# A minibinder against an actinomycete phage tail assembly protein

The surface this binder covers is a largely helical patch of a phage tail assembly protein from Actinomycetes. Alanines and methionines make up much of it, with acidic and polar residues around the edges. The 67-residue binder meets it mainly through helices 3 and 4.

Target sequence, possibly one domain of the protein: MPEKTPQDRKAKDGGHRFTVGGKTYTLPAISEDAAAQIPGGYMYDAAMKPDDDMAQLRLAFATLEAAKPSPAALTALKSLPAPQMLEVIGAWMGESSGSSD

Starting binder: SRRYIRRLKRRIRKRFSGEDARRIERAIDRAARRGLKIYIRFIGIMELAGADELVLAFVRNLEEMLA

Computed backbone of the complex, before any changes:
């Protein structure tokens, strides 16, 4: 297959933006290579117990860690109340949903 | 979102054989109709990671949970 065009500035390099205290931060998009580094136990636990909130949280955080967000973005994310933090992480994982904001 | 789901289904059809792909797509559709977006996202992450057997195991468990 021919090479891809260097066409798009999609979410691939822009990631997912979120705001804390009036400042905007970016969670980077997760690549195939980075996703392959997520420890298998987190995926296994989430897959085996889909209604287990802790397994879901562990997988979500492991996915975030694999994407290697900047320390500033990670600190800002951790400063949010837990429901808001989880909402941002969830939106980030669904970033290819076509919403570029 | 519908765009994310369309792209995910394309990746699923590319990666899994017909019967498995249809099963995964049906689970995605059921989760979407019930507003259970997190499960669709986990299918996406497991597929992106190349964890095909975990995708199938997850779908099997979702079928039981949503039955």
């Amino acid at each position: 297959m021919p090479e891809k065009t260097p066409q798009d500035r999609k979410a691939k390099d822009g990631g997912h933006r979120f705001t804390v205290g009036g400042k905007t931060y970016t969670l980077p998009a997760i690549s195939e290579d980075a996703a392959a580094q997520i420890p298998g136990g987190y995926m296994y636990d989430a897959a085996m117990k889909p209604d287990d909130d802790m397994a879901q949280l562990r997988l979500a955080f492991a996915t975030l860690e694999a994407a290697k967000p900047s320390p500033a973005a990670l600190t800002a994310l951790k400063s949010l109340p837990a429901p808001q933090m989880l909402e941002v992480i969830g939106a980030w994982m669904g970033e290819s949903s076509g919403s570029s904001d | 979102s519908r765009r994310y789901i369309r792209r995910l289904k394309r990746r699923i059809r590319k990666r899994f054989s017909g019967e498995d792909a249809r099963r995964i797509e049906r689970a995605i559709d059921r989760a979407a109709r019930r507003g259970l977006k997190i499960y669709i996202r986990f299918i996406g992450i497991m597929e992106l990671a190349g964890a095909d057997e975990l995708v199938l195991a997850f779908v099997r468990n979702l079928e039981e949970m949503l039955a």

Plausible as they may look, all the structures and binding effects here are computed, not measured. Each candidate adds binder substitutions to the working design, meaning the best one so far, and is compared with it.

## Helix 3 and its neighbours

The first candidate is I38L/L48F/A57L. Binder Leu48 rests on target Glu32 and Ala35, while Ile38 only grazes target Gln56 and Met93, and Ala57 grazes target Ala47 and Met48. Predicted affinity stands below that of the working design. No reliable pose emerges, so there are no new contacts to read, and the loss cannot be pinned on one substitution.

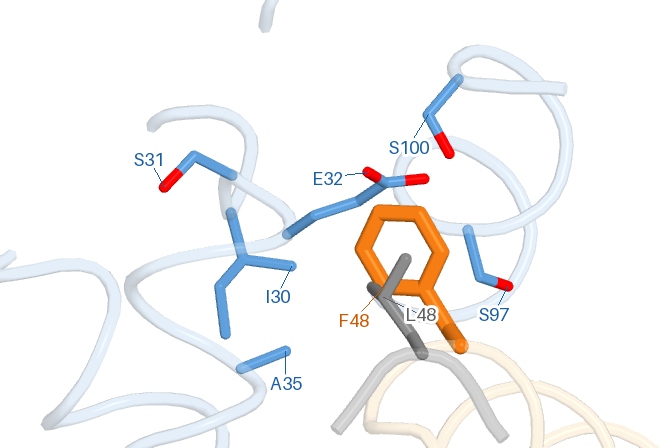
L48F near target Glu32 and Ala35, with the old side chain gray, the new one orange and target residues blue. Throughout, dashed lines are the polar contacts of just the one model drawn; the text follows the consensus of the predictions, so the two can differ.

In R3E/A49L/L54R, binder Arg3 has no steady partner, Ala49 sits against target Ala35 and Met43, and Leu54 lies on target Met43 and Tyr44. The set is predicted to be highly detrimental to binding, and the binder finds no convincing placement. Extra bulk at 49 or a charge on the greasy patch under 54 could each be responsible.

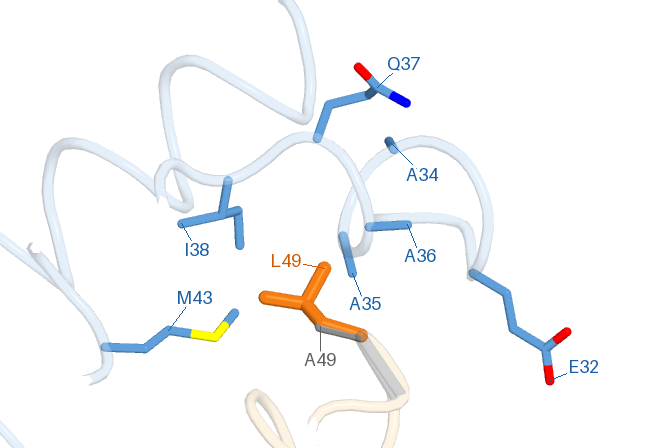
A49L overlaid on the earlier pose, near target Ala35 and Met43.

Next is R41M/L48E/F58L. Binder Arg41 hydrogen-bonds to the backbone of target Gly90 and touches target Gly94, Leu48 lies beside target Glu32, and Phe58 covers target Ala47 and Pro50. On this prediction, binding would be much weaker. The pose is uncertain, though placing a glutamate beside the target's Glu32 is one plausible liability.

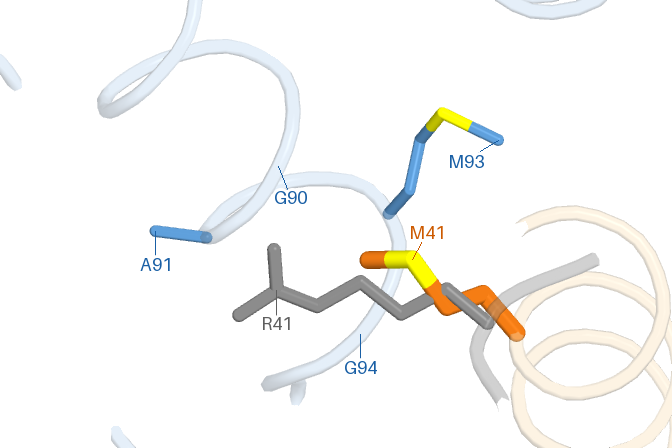
R41M near target Gly90, Met93 and Gly94.

R7G/A49M/A51L replaces binder Arg7, which has no steady contact, Ala49, on target Ala35 and Met43, and loop residue Ala51, which just brushes that same methionine. Modelled binding is sharply reduced, with no dependable pose. Both alanine replacements may crowd target Met43, and glycine may loosen helix 1.

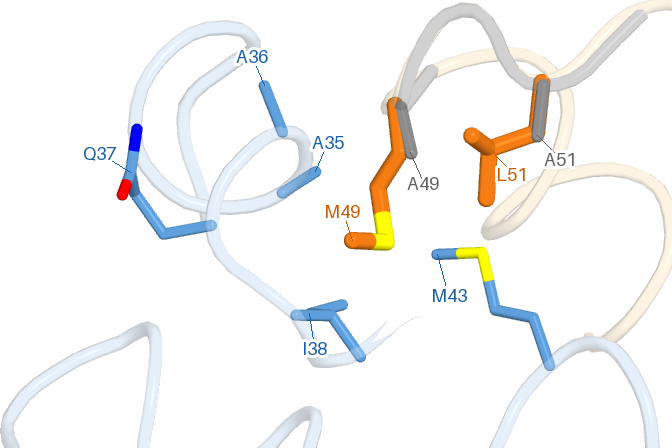
A49M and A51L overlaid on the earlier pose, near target Ala35 and Met43.

Consider A49L alone, at the binder methyl group that meets target Ala35 and Met43. It worsens predicted binding greatly, again leaving no trustworthy pose. This substitution is thus enough to cause a large loss, probably because the space fits little more than alanine. The starting sequence remains the working design.

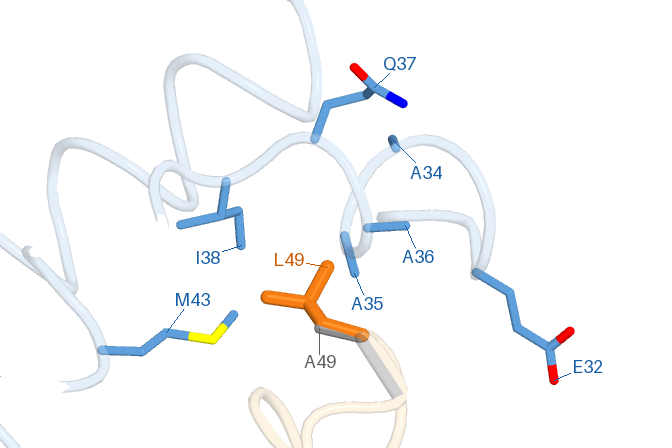
A49L overlaid on the earlier pose, beside target Ala35, Ile38 and Met43.

## Around target Gln56, Met93 and Pro50

I38R changes the binder isoleucine that barely reaches target Gln56 and Met93. Predicted affinity stands above that of the working design, so I38R is carried forward. Arg38 hydrogen-bonds to target Gln56, and binder Arg11 picks up a salt bridge with target Glu32. A long polar side chain seems better suited to reaching this polar edge.

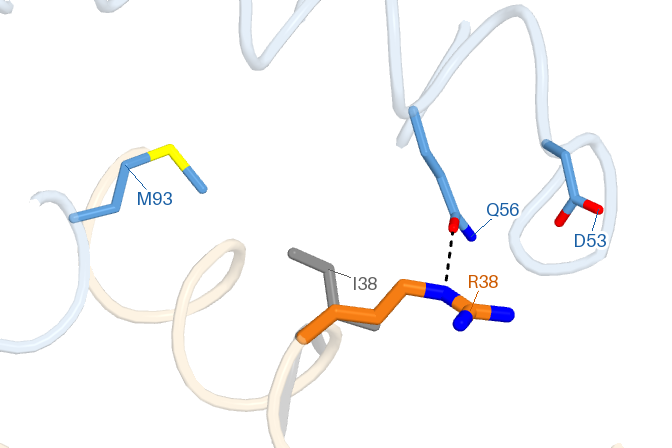
I38R with target Asp53, Gln56 and Met93.

R11G/I45V/A49E involves that bridging Arg11, binder Ile45 on target Thr63, and Ala49 on target Ala35 and Met43. The combination is predicted to be very harmful to binding, and no clear pose results. Glutamate in the tight space at 49 is a likely cause, though the other two changes may contribute.

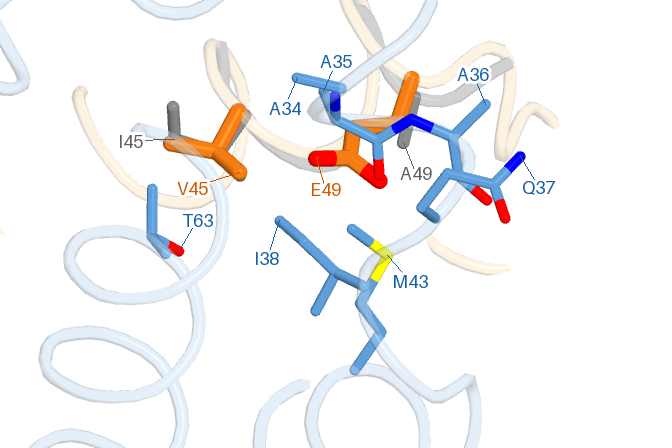
A49E and I45V overlaid on the earlier pose, near target Ala35, Met43 and Thr63.

R41F swaps out the binder arginine that bonds to the target's Gly90 backbone and leans on its Met93. On this prediction, binding would be stronger, and R41F joins the working design. The ring settles against target Thr63, Trp92, Met93 and Ser97, while binder Phe58 gains target Ala46. Binder Tyr4 loses its contact, Arg11 its salt bridge and Arg38 its hydrogen bond, so aromatic packing here apparently outweighs several polar interactions.

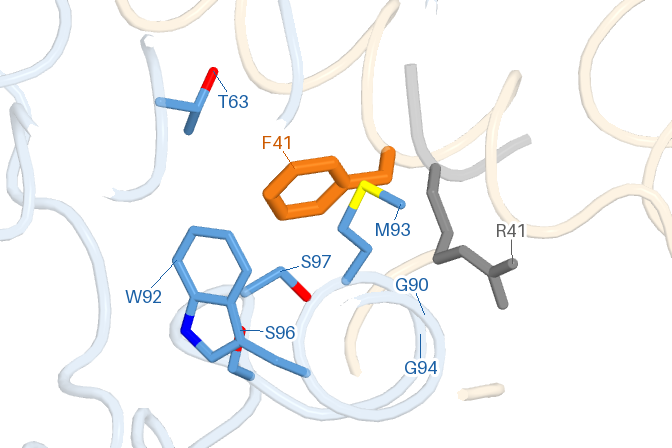
R41F among target Thr63, Trp92, Met93 and Ser97.

N61T alters binder Asn61, which hydrogen-bonds to the backbones of target Ala47 and Met48 and touches target Pro50. Computed binding is greatly reduced. Thr61 keeps the Ala47 bond and the Pro50 contact but merely packs against Met48. Binder Phe58 loses target Ala46 and Leu62 loses target Pro50, although Arg7 gains a salt bridge to target Asp13. Helix 4 may sit less well in this setting.

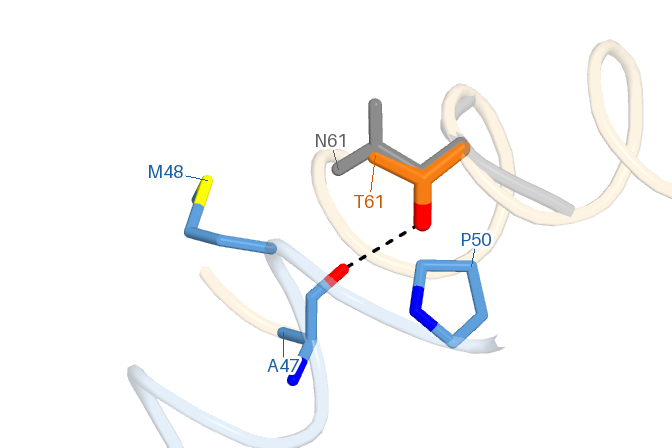
N61T beside target Ala47, Met48 and Pro50.

Consider L54W, at the binder leucine lying across target Met43, Tyr44 and Ala47. It makes predicted binding far worse, and no pose can be trusted. Tryptophan is hydrophobic too, so its size and shape are the likelier problem.

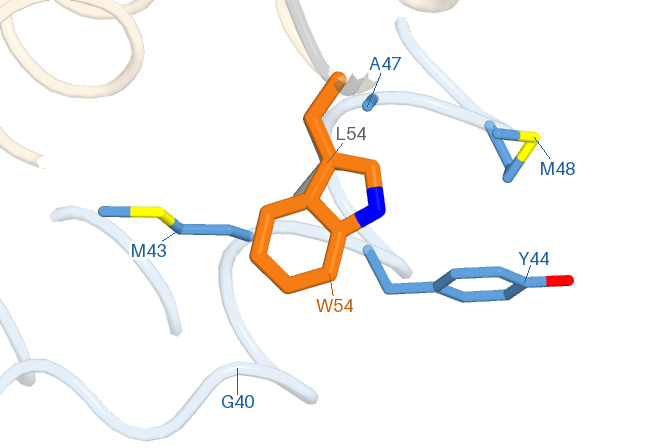
L54W near target Met43, Tyr44 and Ala47.

K37D/Y39N/F42A reworks one stretch of helix 3. Binder Lys37 touches target Gly94, Tyr39 packs on target Pro50 and bonds to its backbone, and Phe42 contacts target Gln56, Leu59, Ala60 and Met93. Predicted affinity stands far above that of the working design, and all three are kept.

Asp37 has no steady partner, Asn39 preserves the backbone bond, and Ala42 only skims target Gln56 and Leu59. Binder Arg38 now packs on target Gln56, Arg7 reaches target Ser99 and the Arg11 salt bridge returns, while Leu54 loses target Tyr44. Removing bulk may let helix 3 seat better, but no single substitution can take the credit.

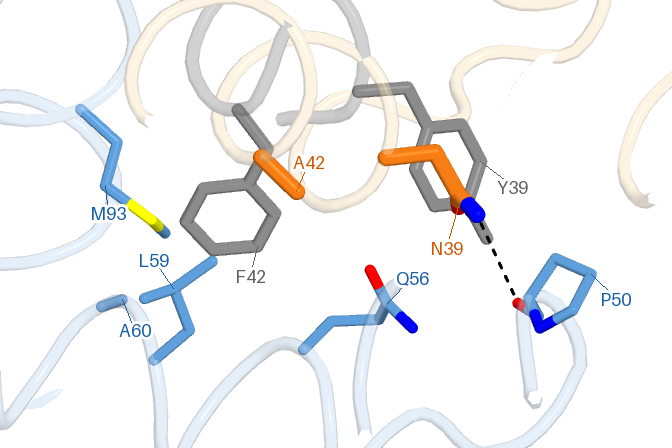
F42A and Y39N near target Pro50, Gln56 and Leu59.

## The faces toward target Ala35 and Thr63

A49Q again replaces the binder alanine against target Ala35 and Met43. It is predicted to be strongly detrimental to binding. Gln49 does hydrogen-bond to the backbones of target Ala35 and Ile38, and still touches Met43. However, binder Arg7 and Arg11 lose their partners and Leu48 loses target Ser31. As with the other replacements at 49, the side chain is probably too large, and new hydrogen bonds do not compensate.

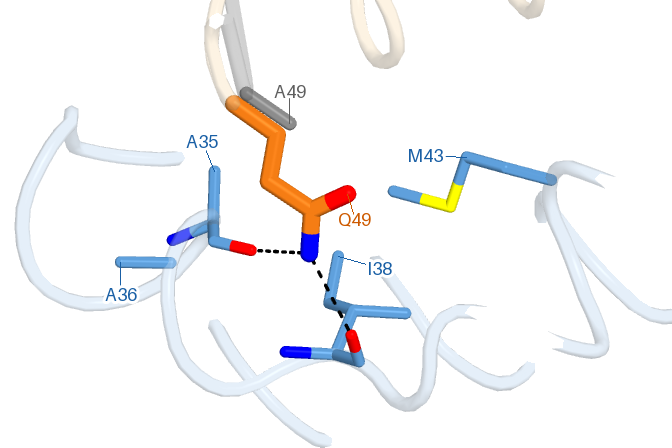
A49Q with target Ala35, Ile38 and Met43.

In I45Y/F58Y/L62F, binder Ile45 starts on target Thr63, Phe58 on target Ala46, Ala47 and Pro50, and Leu62 at the fringe of that proline. On this prediction, binding would be much weaker. Tyr45 adds target Met93 and Ser97, Tyr58 bonds to target Gln56, and Phe62 packs on target Pro50. Yet binder Phe41 gives up target Ala60 and Thr63 for Gly94, and Arg38 loses target Leu57. One reading is that Tyr45 pushes Phe41 out of place.

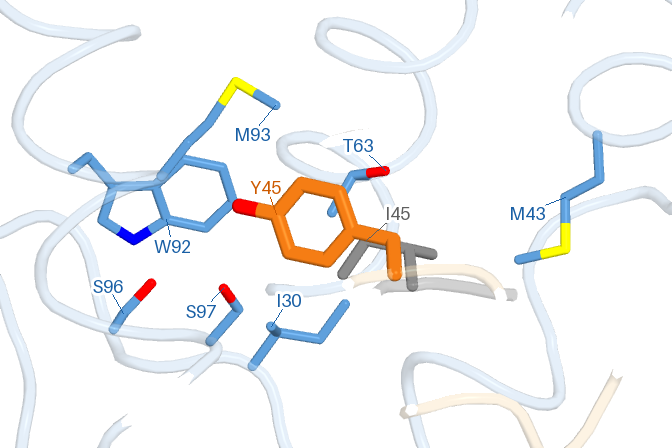
I45Y near target Thr63, Trp92, Met93 and Ser97.

A27I falls in binder helix 2, where the alanine has no steady target contact. Modelled binding is essentially unaltered, and the substitution is not kept. Ile27 also stays clear of the target. The binder's Arg11 salt bridge disappears, which suggests it contributes little.

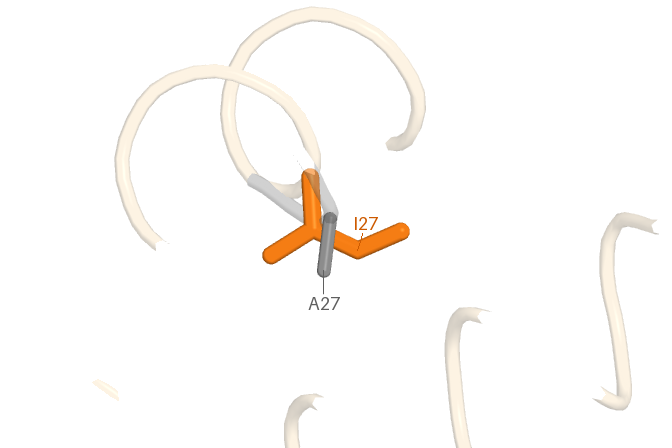
A27I, with no target residue close enough to draw.

Consider I45T, at the binder isoleucine resting on target Thr63. It leaves predicted binding about where it was, and the working design retains Ile45. Threonine makes the same contact, so a compact, branched side chain appears sufficient.

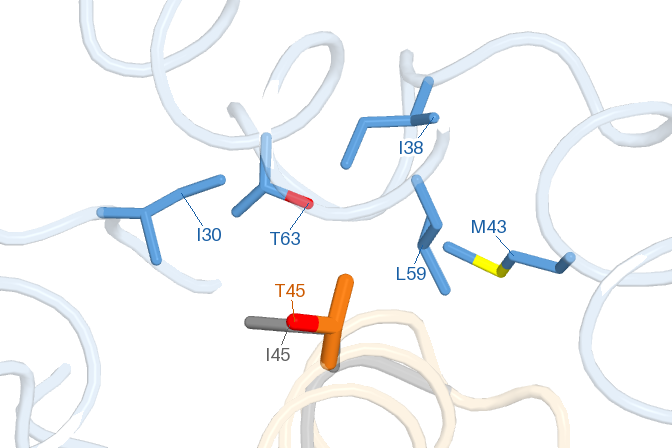
I45T near target Met43, Leu59 and Thr63.

L48Y replaces the binder leucine that now lies on target Ile30, Ser31, Glu32 and Ala35. Predicted affinity stands below that of the working design. Tyr48 keeps those partners, reaches target Gly98 and hydrogen-bonds to target Ser100, so the contacts do not explain the loss.

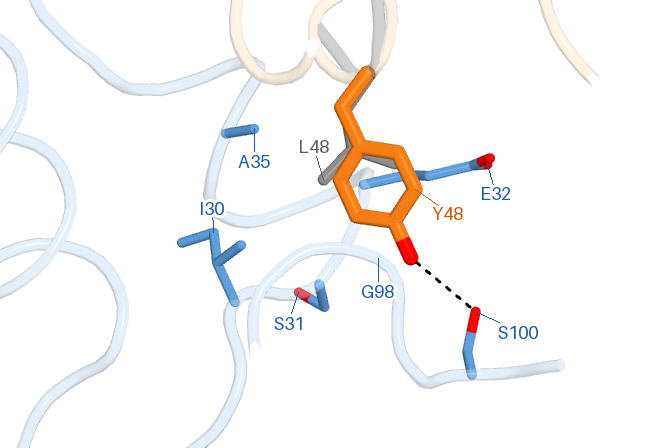
L48Y with target Ile30, Glu32, Ala35 and Ser100.

Y4N/F41M changes binder Tyr4, on target Ser97 and Gly98, and Phe41, on target Ala60, Thr63, Trp92, Met93 and Ser97. The pair is predicted to be detrimental to binding. Asn4 touches target Gly94, and Met41 reaches only target Gly90 and Met93. Binder Arg38 gains a salt bridge to target Asp53 and Ile45 gains target Met93, while Arg11 loses its bridge. Lost ring packing at 41 is a likely cause, but it is not tested alone.

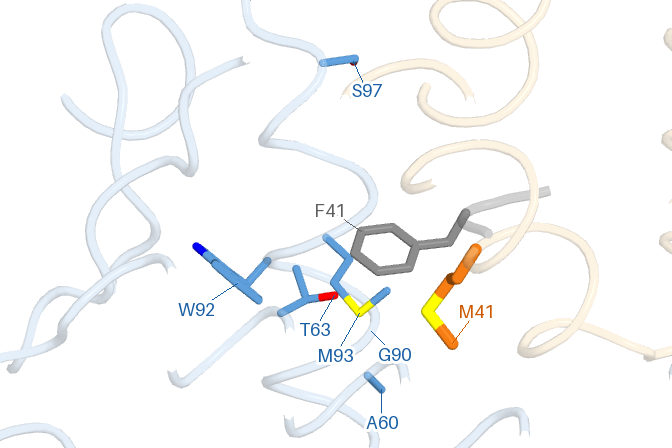
F41M near target Thr63, Gly90, Trp92 and Met93.

## Helix 4 and the flanks of helix 3

F58W/N61T pairs binder Phe58, on target Ala46, Ala47 and Pro50, with Asn61, which bonds to the target's Ala47 backbone and touches its Pro50. On this prediction, binding would be stronger, and both enter the working design. Trp58 packs only on target Ala47, while Thr61 keeps the asparagine's contacts and adds target Met48. Binder Asn39 gains target Gln56, and Leu54 regains target Tyr44.

N61T alone fared badly earlier, so its effect seems to depend on context. The difference could come from Trp58, the intervening helix 3 changes, or both.

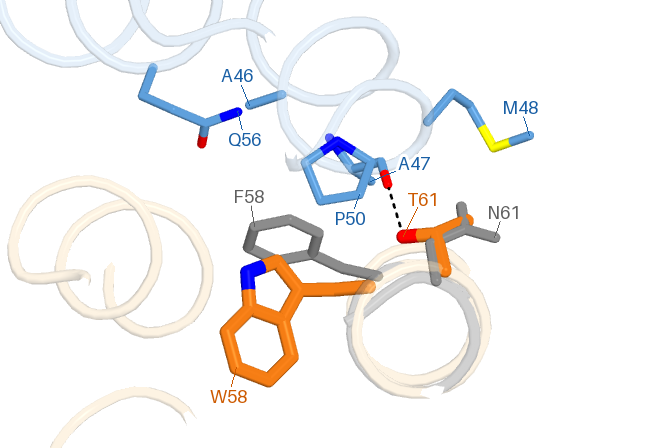
F58W and N61T near target Ala47, Met48 and Pro50.

R38S/L48R replaces binder Arg38, now salt-bridged to target Asp53 and packed on target Gln56, Leu57 and Met93, and Leu48, on target Ile30, Ser31, Glu32 and Ala35. Computed binding is steeply reduced, with no credible pose. Serine is presumably too short for those contacts, and arginine may fit poorly at 48 despite the nearby glutamate. Their effects cannot be separated.

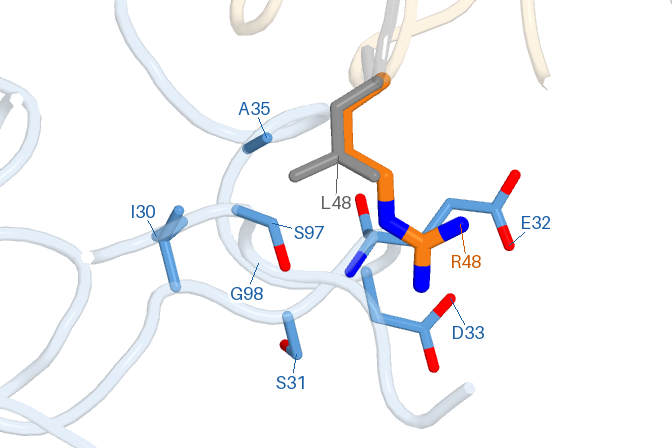
L48R overlaid on the earlier pose, near target Ile30, Glu32 and Ala35.

## The whole interface

The best design overall carries K37D/I38R/Y39N/R41F/F42A/F58W/N61T. Its predicted binding is far better than that of the starting binder, and its interface is modelled with confidence.

Final binder: SRRYIRRLKRRIRKRFSGEDARRIERAIDRAARRGLDRNIFAIGIMELAGADELVLAWVRTLEEMLA

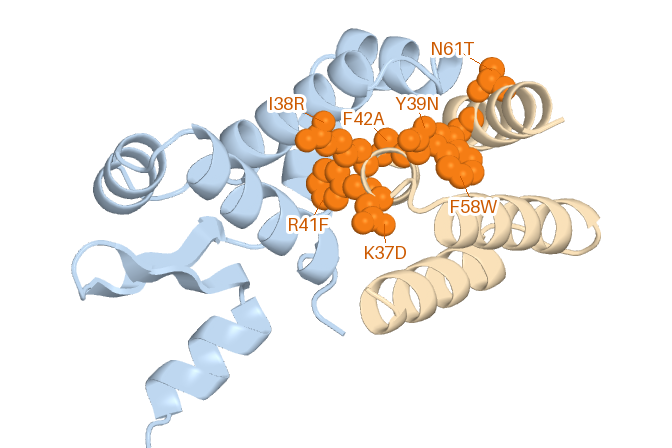
The final complex, target pale blue and binder pale orange, with side chains that differ from the start as orange spheres.

The predictions favor a closely fitted, mostly nonpolar interface with polar edges. On helix 3, that means an aromatic ring at binder position 41 against target Ala60, Thr63, Trp92 and Met93, and arginine at 38 reaching target Asp53 and Gln56. Alanine is preferred at 49, leucine at 48, and isoleucine or threonine at 45. Binder Met46, never varied, covers target Met43, Ala46 and Ala47. The smaller Asn39 and Ala42 are favored as a set with Asp37.

On helix 4, the predictions favor leucine at 54 over target Met43 and Tyr44, and Trp58 together with Thr61, which holds a hydrogen bond to the target's Ala47 backbone. They argue against anything larger than alanine at 49, tyrosine at 48 and tryptophan at 54, and against trading the ring's packing at 41 for extra contacts elsewhere.